A binder for this site on Os11g0173750, a protein from the grass family (Poaceae), must satisfy two kinds of chemistry at once. The largely helical surface mixes aliphatic and aromatic side chains, which favor burial, with charged ones, which are costly to take out of water without a polar partner.

The target sequence, possibly one domain of the protein: MQSVECAGGGQISTAADVYSFGVVLLEIFIRRRPTDDMFKDGLSIAKFTEMNIPDKMLQIVDPQLVQELSLCKEDSVINDENGAQCVLSVLNIGLCCTDSAPSKRISMQEAADKLHTIRDSYLRGY

The starting design, a 90-residue minibinder: GSRSEAAVRALKRIASRLIDIADEYPEEARALGAFLIIFLAVFAEYLGGKSLDPEELLPLLFEDVVEKIRNPELREEIKEEIEEFVRELA

Backbone model:
């Protein structure tokens, strides 16, 4: 038996579930410790991200990830524009999931659809 | 709810593990990045109500990435992590 629930339903997902996914998505790419100084003044990772993209994206993304995916060369010069654009797109999905207004958050299916599109773009750059 | 909290913890664990593996196997890092993006997409579908049957999930997760990961020990390690993830959500 199969049943389809609308976005925001408690059985499938809620606005709070979308928010939690968005926070995790941002945390994966930015990877700040819970004890990081940015958190001691109540700054949210979503606000931190919003304040710094797109211009400072490579400065806030996990340095390990930047290096390993070769997103950047010397002096913060973008090395892989396709990879950097894909990371930016993922961060934007995270922000769309963490809107302060629950009714403005995208659905989990919308997030999934966008992530599949990003995956296709990322693999094309191989 | 409780389902979403367990799922979030599992996602964080898998993502952290994939990043650590990419550090250990730098020649595979691009494929592991693509896998992370695919895993996030599938995970979003799960939270949206899609089933996580391992027999259905593994082909979806590995369809485009398995060809690019040549190290059989790494493929097995990733498969074991995904299987544990699904069991944690059961």
């Amino acid at each position: 038996m199969q049943s389809v629930e609308c976005a925001g339903g408690g059985q499938i997902s809620t606005a709070a579930d979308v928010y939690s996914f968005g926070v995790v998505l941002l945390e994966i790419f930015i990877r700040r410790r819970p004890t990081d100084d940015m958190f001691k003044d109540g700054l949210s990772i979503a606000k931190f991200t919003e304040m710094n993209i797109p211009d400072k994206m490579l400065q806030i993304v996990d340095p390990q990830l930047v290096q390993e995916l070769s997103l950047c060369k010397e002096d913060s010069v973008i090395n892989d524009e396709n990879g950097a654009q894909c990371v930016l797109s993922v961060l934007n999905i995270g922000l769309c999931c963490t809107d302060s207004a629950p009714s403005k958050r995208i659905s989990m299916q919308e997030a999934a659809d966008k992530l599949h599109t990003i995956r296709d773009s990322y693999l094309r750059g191989y | 709810g409780s389902r979403s909290e367990a799922a979030v913890r599992a996602l964080k664990r898998i993502a952290s593990r994939l990043i650590d593996i990419a550090d250990e196997y730098p020649e595979e890092a691009r494929a592991l990045g693509a896998f992370l993006i695919i895993f996030l997409a599938v995970f979003a579908e799960y939270l949206g109500g899609k089933s996580l049957d391992p027999e259905e999930l593994l082909p979806l997760l590995f369809e485009d990435v398995v060809e690019k990961i040549r190290n059989p020990e790494l493929r097995e390690e990733i498969k074991e992590e995904i299987e544990e993830f699904v069991r944690e959500l059961a």

The binder meets the target mainly through its first two helices. Every structure and binding effect described here is computed, not measured. Each step modifies the best design so far, and only improvements are carried forward.

## Step 1: G33L

Binder G33, in helix 2, only grazes target L69 and Y122. With leucine there, predicted affinity is much higher, and the edit is kept. L33 packs against both residues and target F29. It probably fills a hydrophobic space that glycine leaves empty, and may also steady the helix.

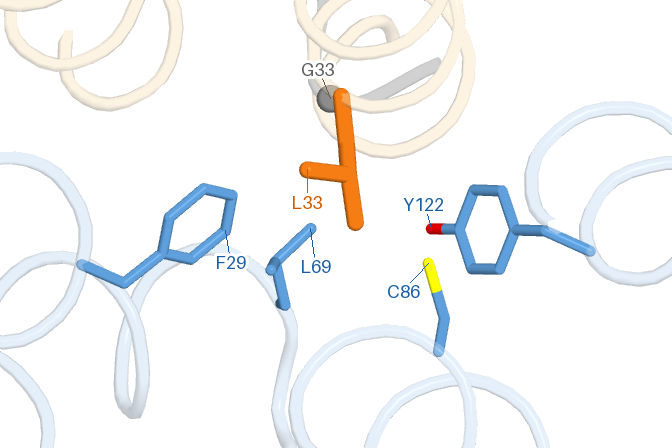
G33L beside target F29, L69, C86 and Y122, with the old side chain gray, the new one orange and target residues blue. Dashes in these pictures mark polar contacts in a single prediction; some don't hold up in repeat predictions, and the text doesn't count them.

## Step 2: G48A

G48, further along binder helix 2, lightly brushes target M108. The alanine variant comes out behind in the prediction. Its methyl group meets target M108 and Q109, but binder I19 and D20 lose target Q64, which may outweigh the local gain.

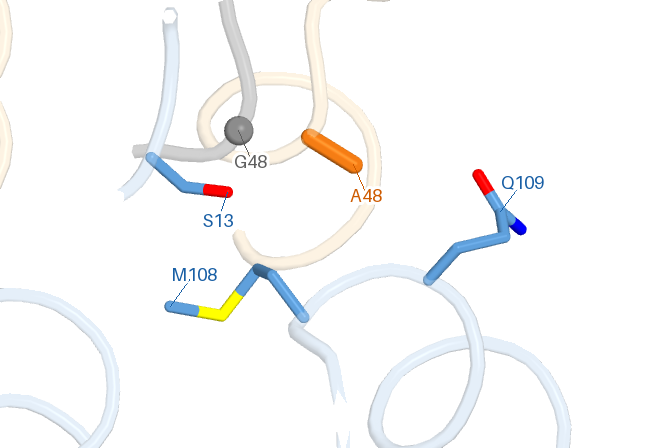
G48A with target S13, M108 and Q109.

## Step 3: D20M, I38V, A41D and L47R

Binder D20 pairs with target R31 and Q64. In helix 2, I38 rests on target R119, A41 on L115 and H116, and L47 on F21 and M108. Computed binding goes down sharply.

V38 keeps its contact and M20 has no stable partner, while D41 and R47 form salt bridges with target R119 and D17, respectively. Burying these charges may cost more than the bridges repay, though no edit is isolated.

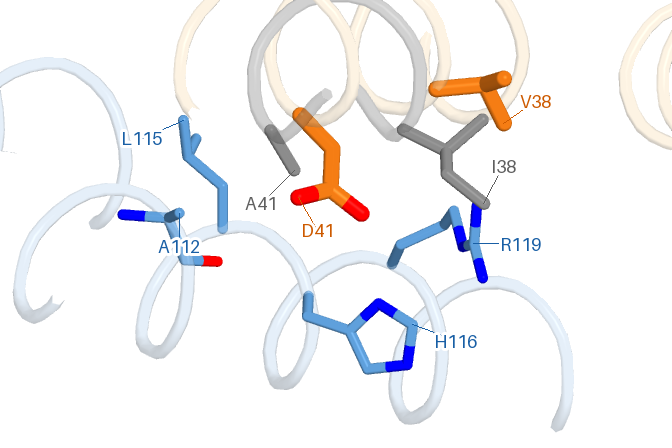
A41D and I38V with target A112, L115, H116 and R119.

## Step 4: I37L

Binder I37, in helix 2, lies against target V90, L115 and R119. Its isomer leucine leaves predicted affinity about the same. L37 touches target I118 and R119, apparently trading one hydrophobic fit for a comparable one.

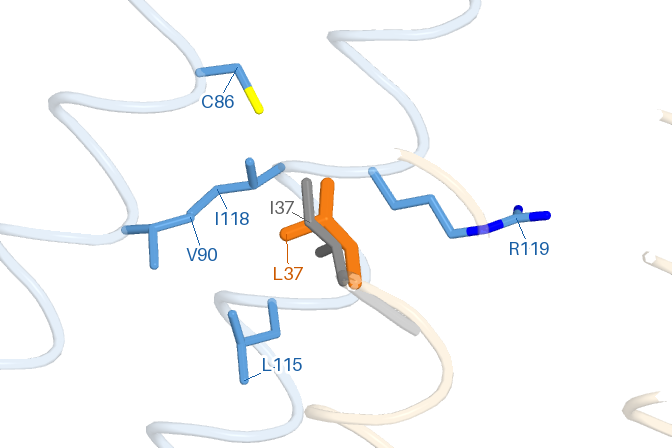
I37L among target C86, V90, L115, I118 and R119.

## Step 5: A22V

A22, in binder helix 1, contacts target E68. Valine is roughly equal by the score. It meets the same glutamate, so the added bulk seems to find nothing new to cover.

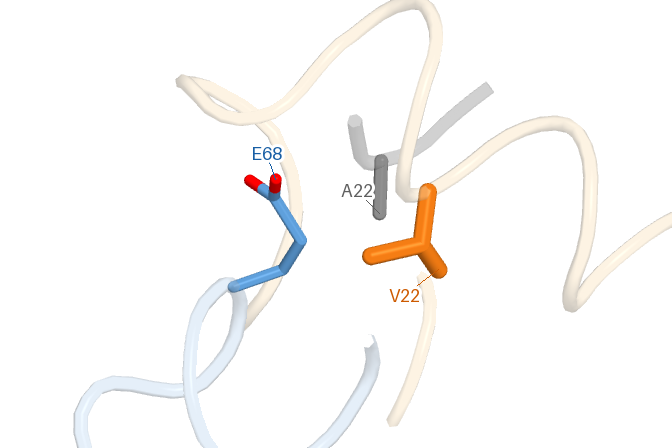
A22V next to target E68.

## Step 6: V8H, S16P, A29L and K50R

In binder helix 1, V8 touches target V24 and S16 hydrogen-bonds to target R31. A29 in helix 2 skims target E68 and L69, as loop residue K50 does target Q109. The variant falls far behind in the prediction.

H8 turns to target D17 and S20, L29 meets target L65 and E68, and R50 stays marginal. P16 loses the hydrogen bond, and binder K12 its salt bridge to target E27. Proline within a helix is a plausible cause, but the four effects cannot be separated.

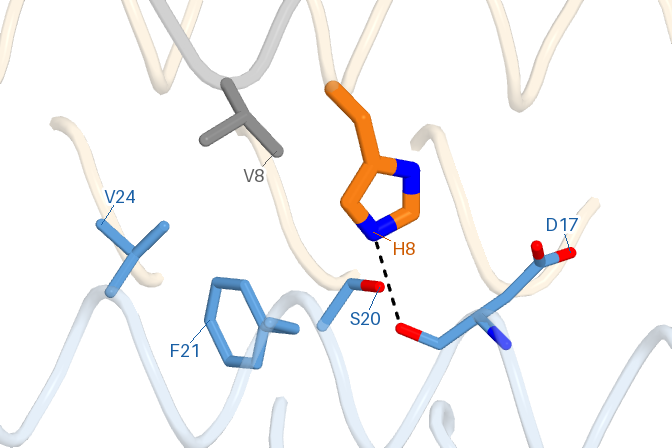
V8H with target D17, S20, F21 and V24.

## Step 7: L40A

L40 reaches from binder helix 2 to target L25. Shortening it to alanine makes predicted affinity much lower. A40 scarcely reaches target F21, L25 and L115, suggesting that the edit leaves a cavity in the hydrophobic middle of the interface.

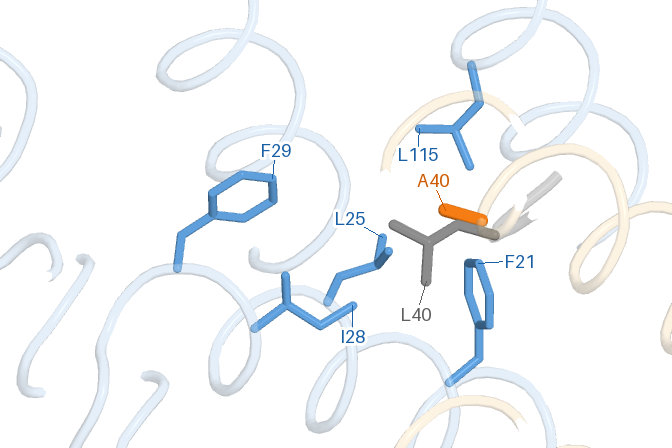
L40A facing target F21, L25, I28, F29 and L115.

## Step 8: D23K

Binder D23, in helix 1, touches target E68 and makes a backbone hydrogen bond with it, bringing two negative charges close. Computed binding holds about steady with lysine. K23 forms a salt bridge with target D62 and lies along Q64 and L65, but also approaches target R31, perhaps exchanging one repulsion for another.

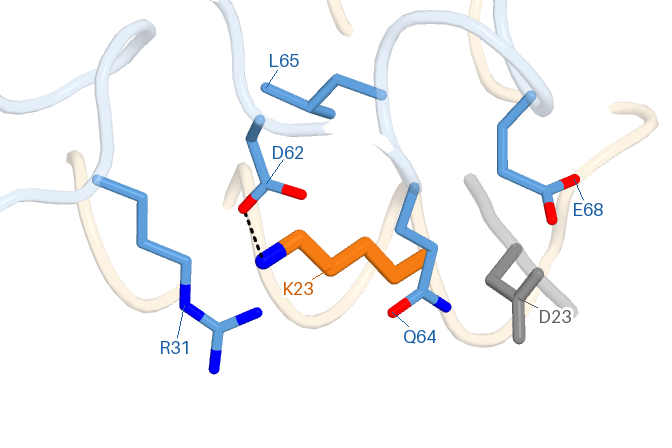
D23K with target R31, D62, Q64, L65 and E68.

## Step 9: D23A, R30K, A44P and L47Q

Binder D23 adjoins target E68. In helix 2, R30 contacts target Y122 and Y126, A44 contacts F21 and A112, and L47 covers F21 and M108. The combination is far inferior by the score.

The binder cannot be placed reliably, so its new contacts are unknown. Proline may distort helix 2, and glutamine may suit the nonpolar patch poorly.

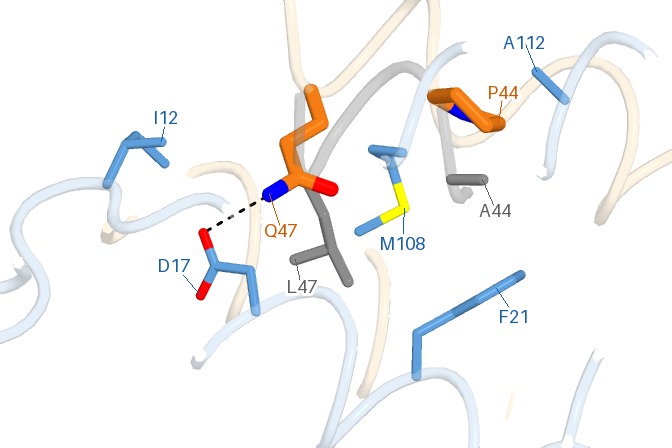
A44P and L47Q with target I12, D17, F21, M108 and A112.

## Step 10: A29V, L33Y, A41F and K68Q

Binder A29 grazes target E68 and L69, L33 sits among target F29, L69 and Y122, and A41 meets target L115 and H116. K68, in binder helix 3, touches target L123. Predicted affinity is far lower.

The binder shifts, with Y33 now against target I28, R31 and D62, hydrogen-bonding to the last. V29 meets target Q64, F41 meets target L115 and R119, and Q68 has no lasting contact. The aromatic rings may be too large for the original fit, though neither is tested alone.

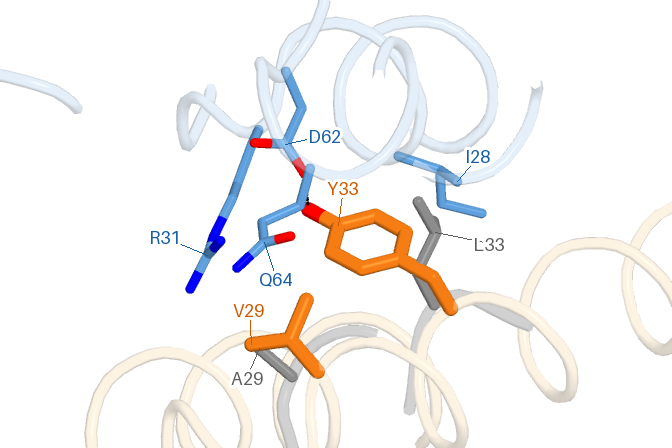
L33Y and A29V with target I28, R31, D62 and Q64, the old binder laid onto the new pose.

## Step 11: S16F, D23K, A41T and D64N

Binder S16 hydrogen-bonds to target R31, D23 adjoins target E68, and A41 rests on target L115 and H116. D64, in binder helix 3, just reaches target R119. This variant comes out ahead in the prediction, and all four edits are kept.

In a shifted pose, F16 covers target E27 and I28. K23 forms a salt bridge with target D62 and backbone hydrogen bonds with Q64 and E68. T41 adds a hydrogen bond to the backbone of target L115, while N64 has no steady partner. Since D23K alone changes little, the gain probably depends on the other edits or their combination.

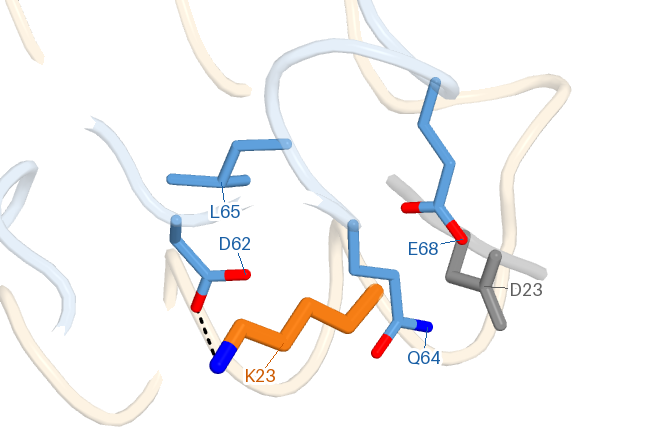
D23K with target D62, Q64, L65 and E68.

## Step 12: L60F

L60, in binder helix 3, makes no consistent target contact. With phenylalanine, computed binding goes down. F60 only brushes target R119, while binder I38 loses target L123 and K23 its backbone hydrogen bond to target E68. The ring may disturb the fit indirectly in this design.

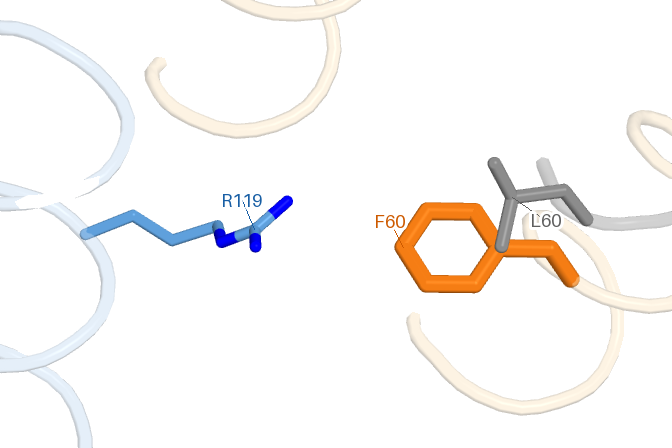
L60F near target R119.

## Step 13: L11M

Binder L11, in helix 1, lies on target F21 and V24. Methionine finishes about level in the prediction. It keeps both contacts, as might be expected of a similarly sized nonpolar side chain.

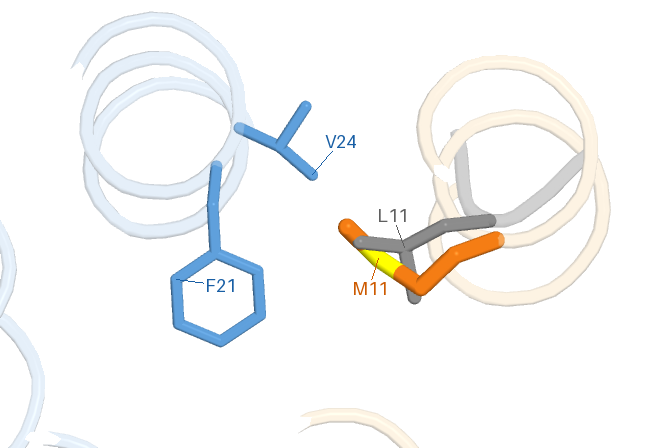
L11M against target F21 and V24.

## Step 14: L11M and I19L

The same edit over target F21 and V24 is paired with one at binder I19, which touches target L65 from helix 1. Predicted affinity is essentially unchanged. M11 retains its partners and L19 adds target I28 and F29, so a longer list of contacts need not mean a better design.

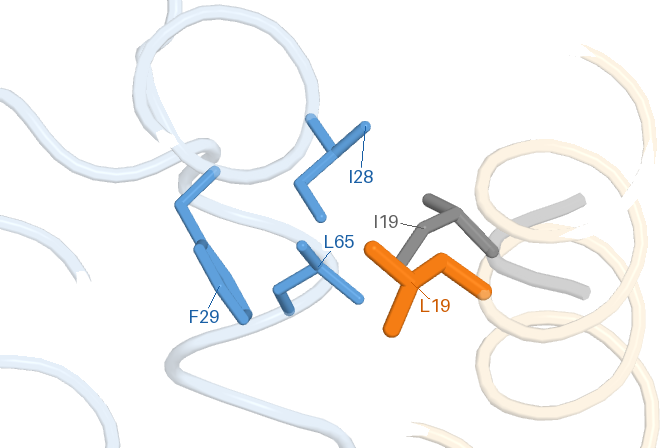
I19L with target I28, F29 and L65.

## Step 15: L11A and K68I

Binder L11 covers target F21 and V24, while binder K68 now only skims target L123. By the score, the pair of edits makes little difference. A11 loses its contacts and I68 remains peripheral. Unlike binder L40, L11 appears dispensable.

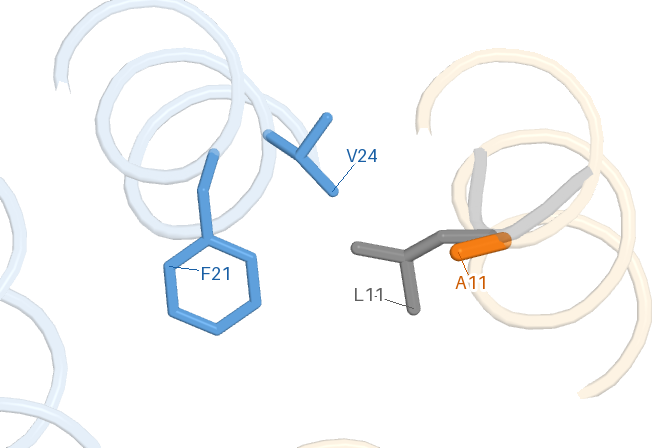
L11A with target F21 and V24.

## Step 16: A6R and L60F

Neither A6 in binder helix 1 nor L60 in helix 3 has a steady target partner. Computed binding goes up, and both edits are kept.

Neither new residue engages the target, but the pose shifts. Binder S4, V8 and L11 lose contacts, while A15, F16 and I19 gain them with target I28, R31 and Q64, respectively. Because L60F alone is unfavorable, A6R seems to make the difference, by itself or together with F60. Direct contacts do not explain how.

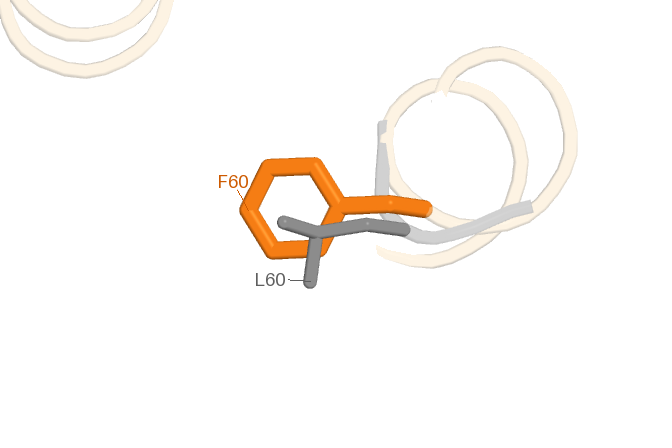
L60F, with no target residue close enough to be drawn.

## Step 17: F16Q and I19L

In binder helix 1, F16 spans target E27, I28 and R31, and I19 contacts target Q64 and L65. The edited design is inferior by the score.

Q16 finds no stable partner, L19 lies on target I28, F29 and L65, and binder D20 loses its polar links to target R31 and Q64. I19L is tolerated in step 14, so losing the ring is the likelier cause, although the pose has since changed.

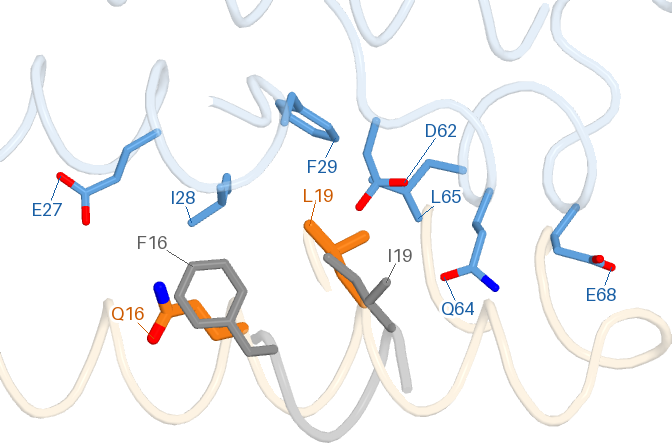
I19L and F16Q with target E27, I28, F29, D62, Q64, L65 and E68.

## What the target favors

The best design overall comes from step 16 and carries A6R, S16F, D23K, G33L, A41T, L60F and D64N. Its predicted affinity is much higher than that of the starting design, and its interface is modelled with confidence.

Its sequence: GSRSERAVRALKRIAFRLIDIAKEYPEEARALLAFLIIFLTVFAEYLGGKSLDPEELLPFLFENVVEKIRNPELREEIKEEIEEFVRELA

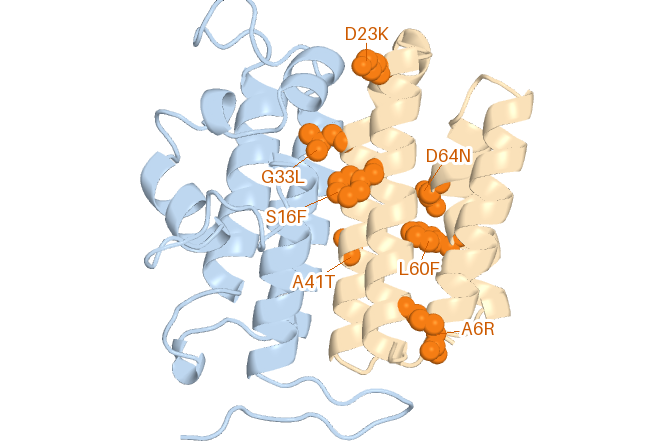
The final complex, with the target pale blue, the binder pale orange and side chains that differ from the start as orange spheres.

The predictions favor a hydrophobic face on binder helix 2. The clearest evidence is for leucine at 33, among target F29, L69, C86, V87 and Y122, and leucine at 40, against target F21 and L25. Binder position 37 accepts isoleucine or leucine. Small, uncharged residues at 41 and 44 and a nonpolar one at 47 also appear suitable, on the weaker evidence of combined edits, and glycine is preferred to alanine at 48.

On helix 1, the favored design lays F16 over target I28 and its neighbors, flanked by salt bridges from K12 to target E27 and from D20 to target R31. Binder positions 11, 19 and 22 tolerate the nonpolar replacements tried.

The predictions argue against shrinking binder residues 33 or 40. Less directly, they discourage proline in the interface helices, large aromatic rings at 33 and 41, and charges at 41 and 47, even where a salt bridge can form.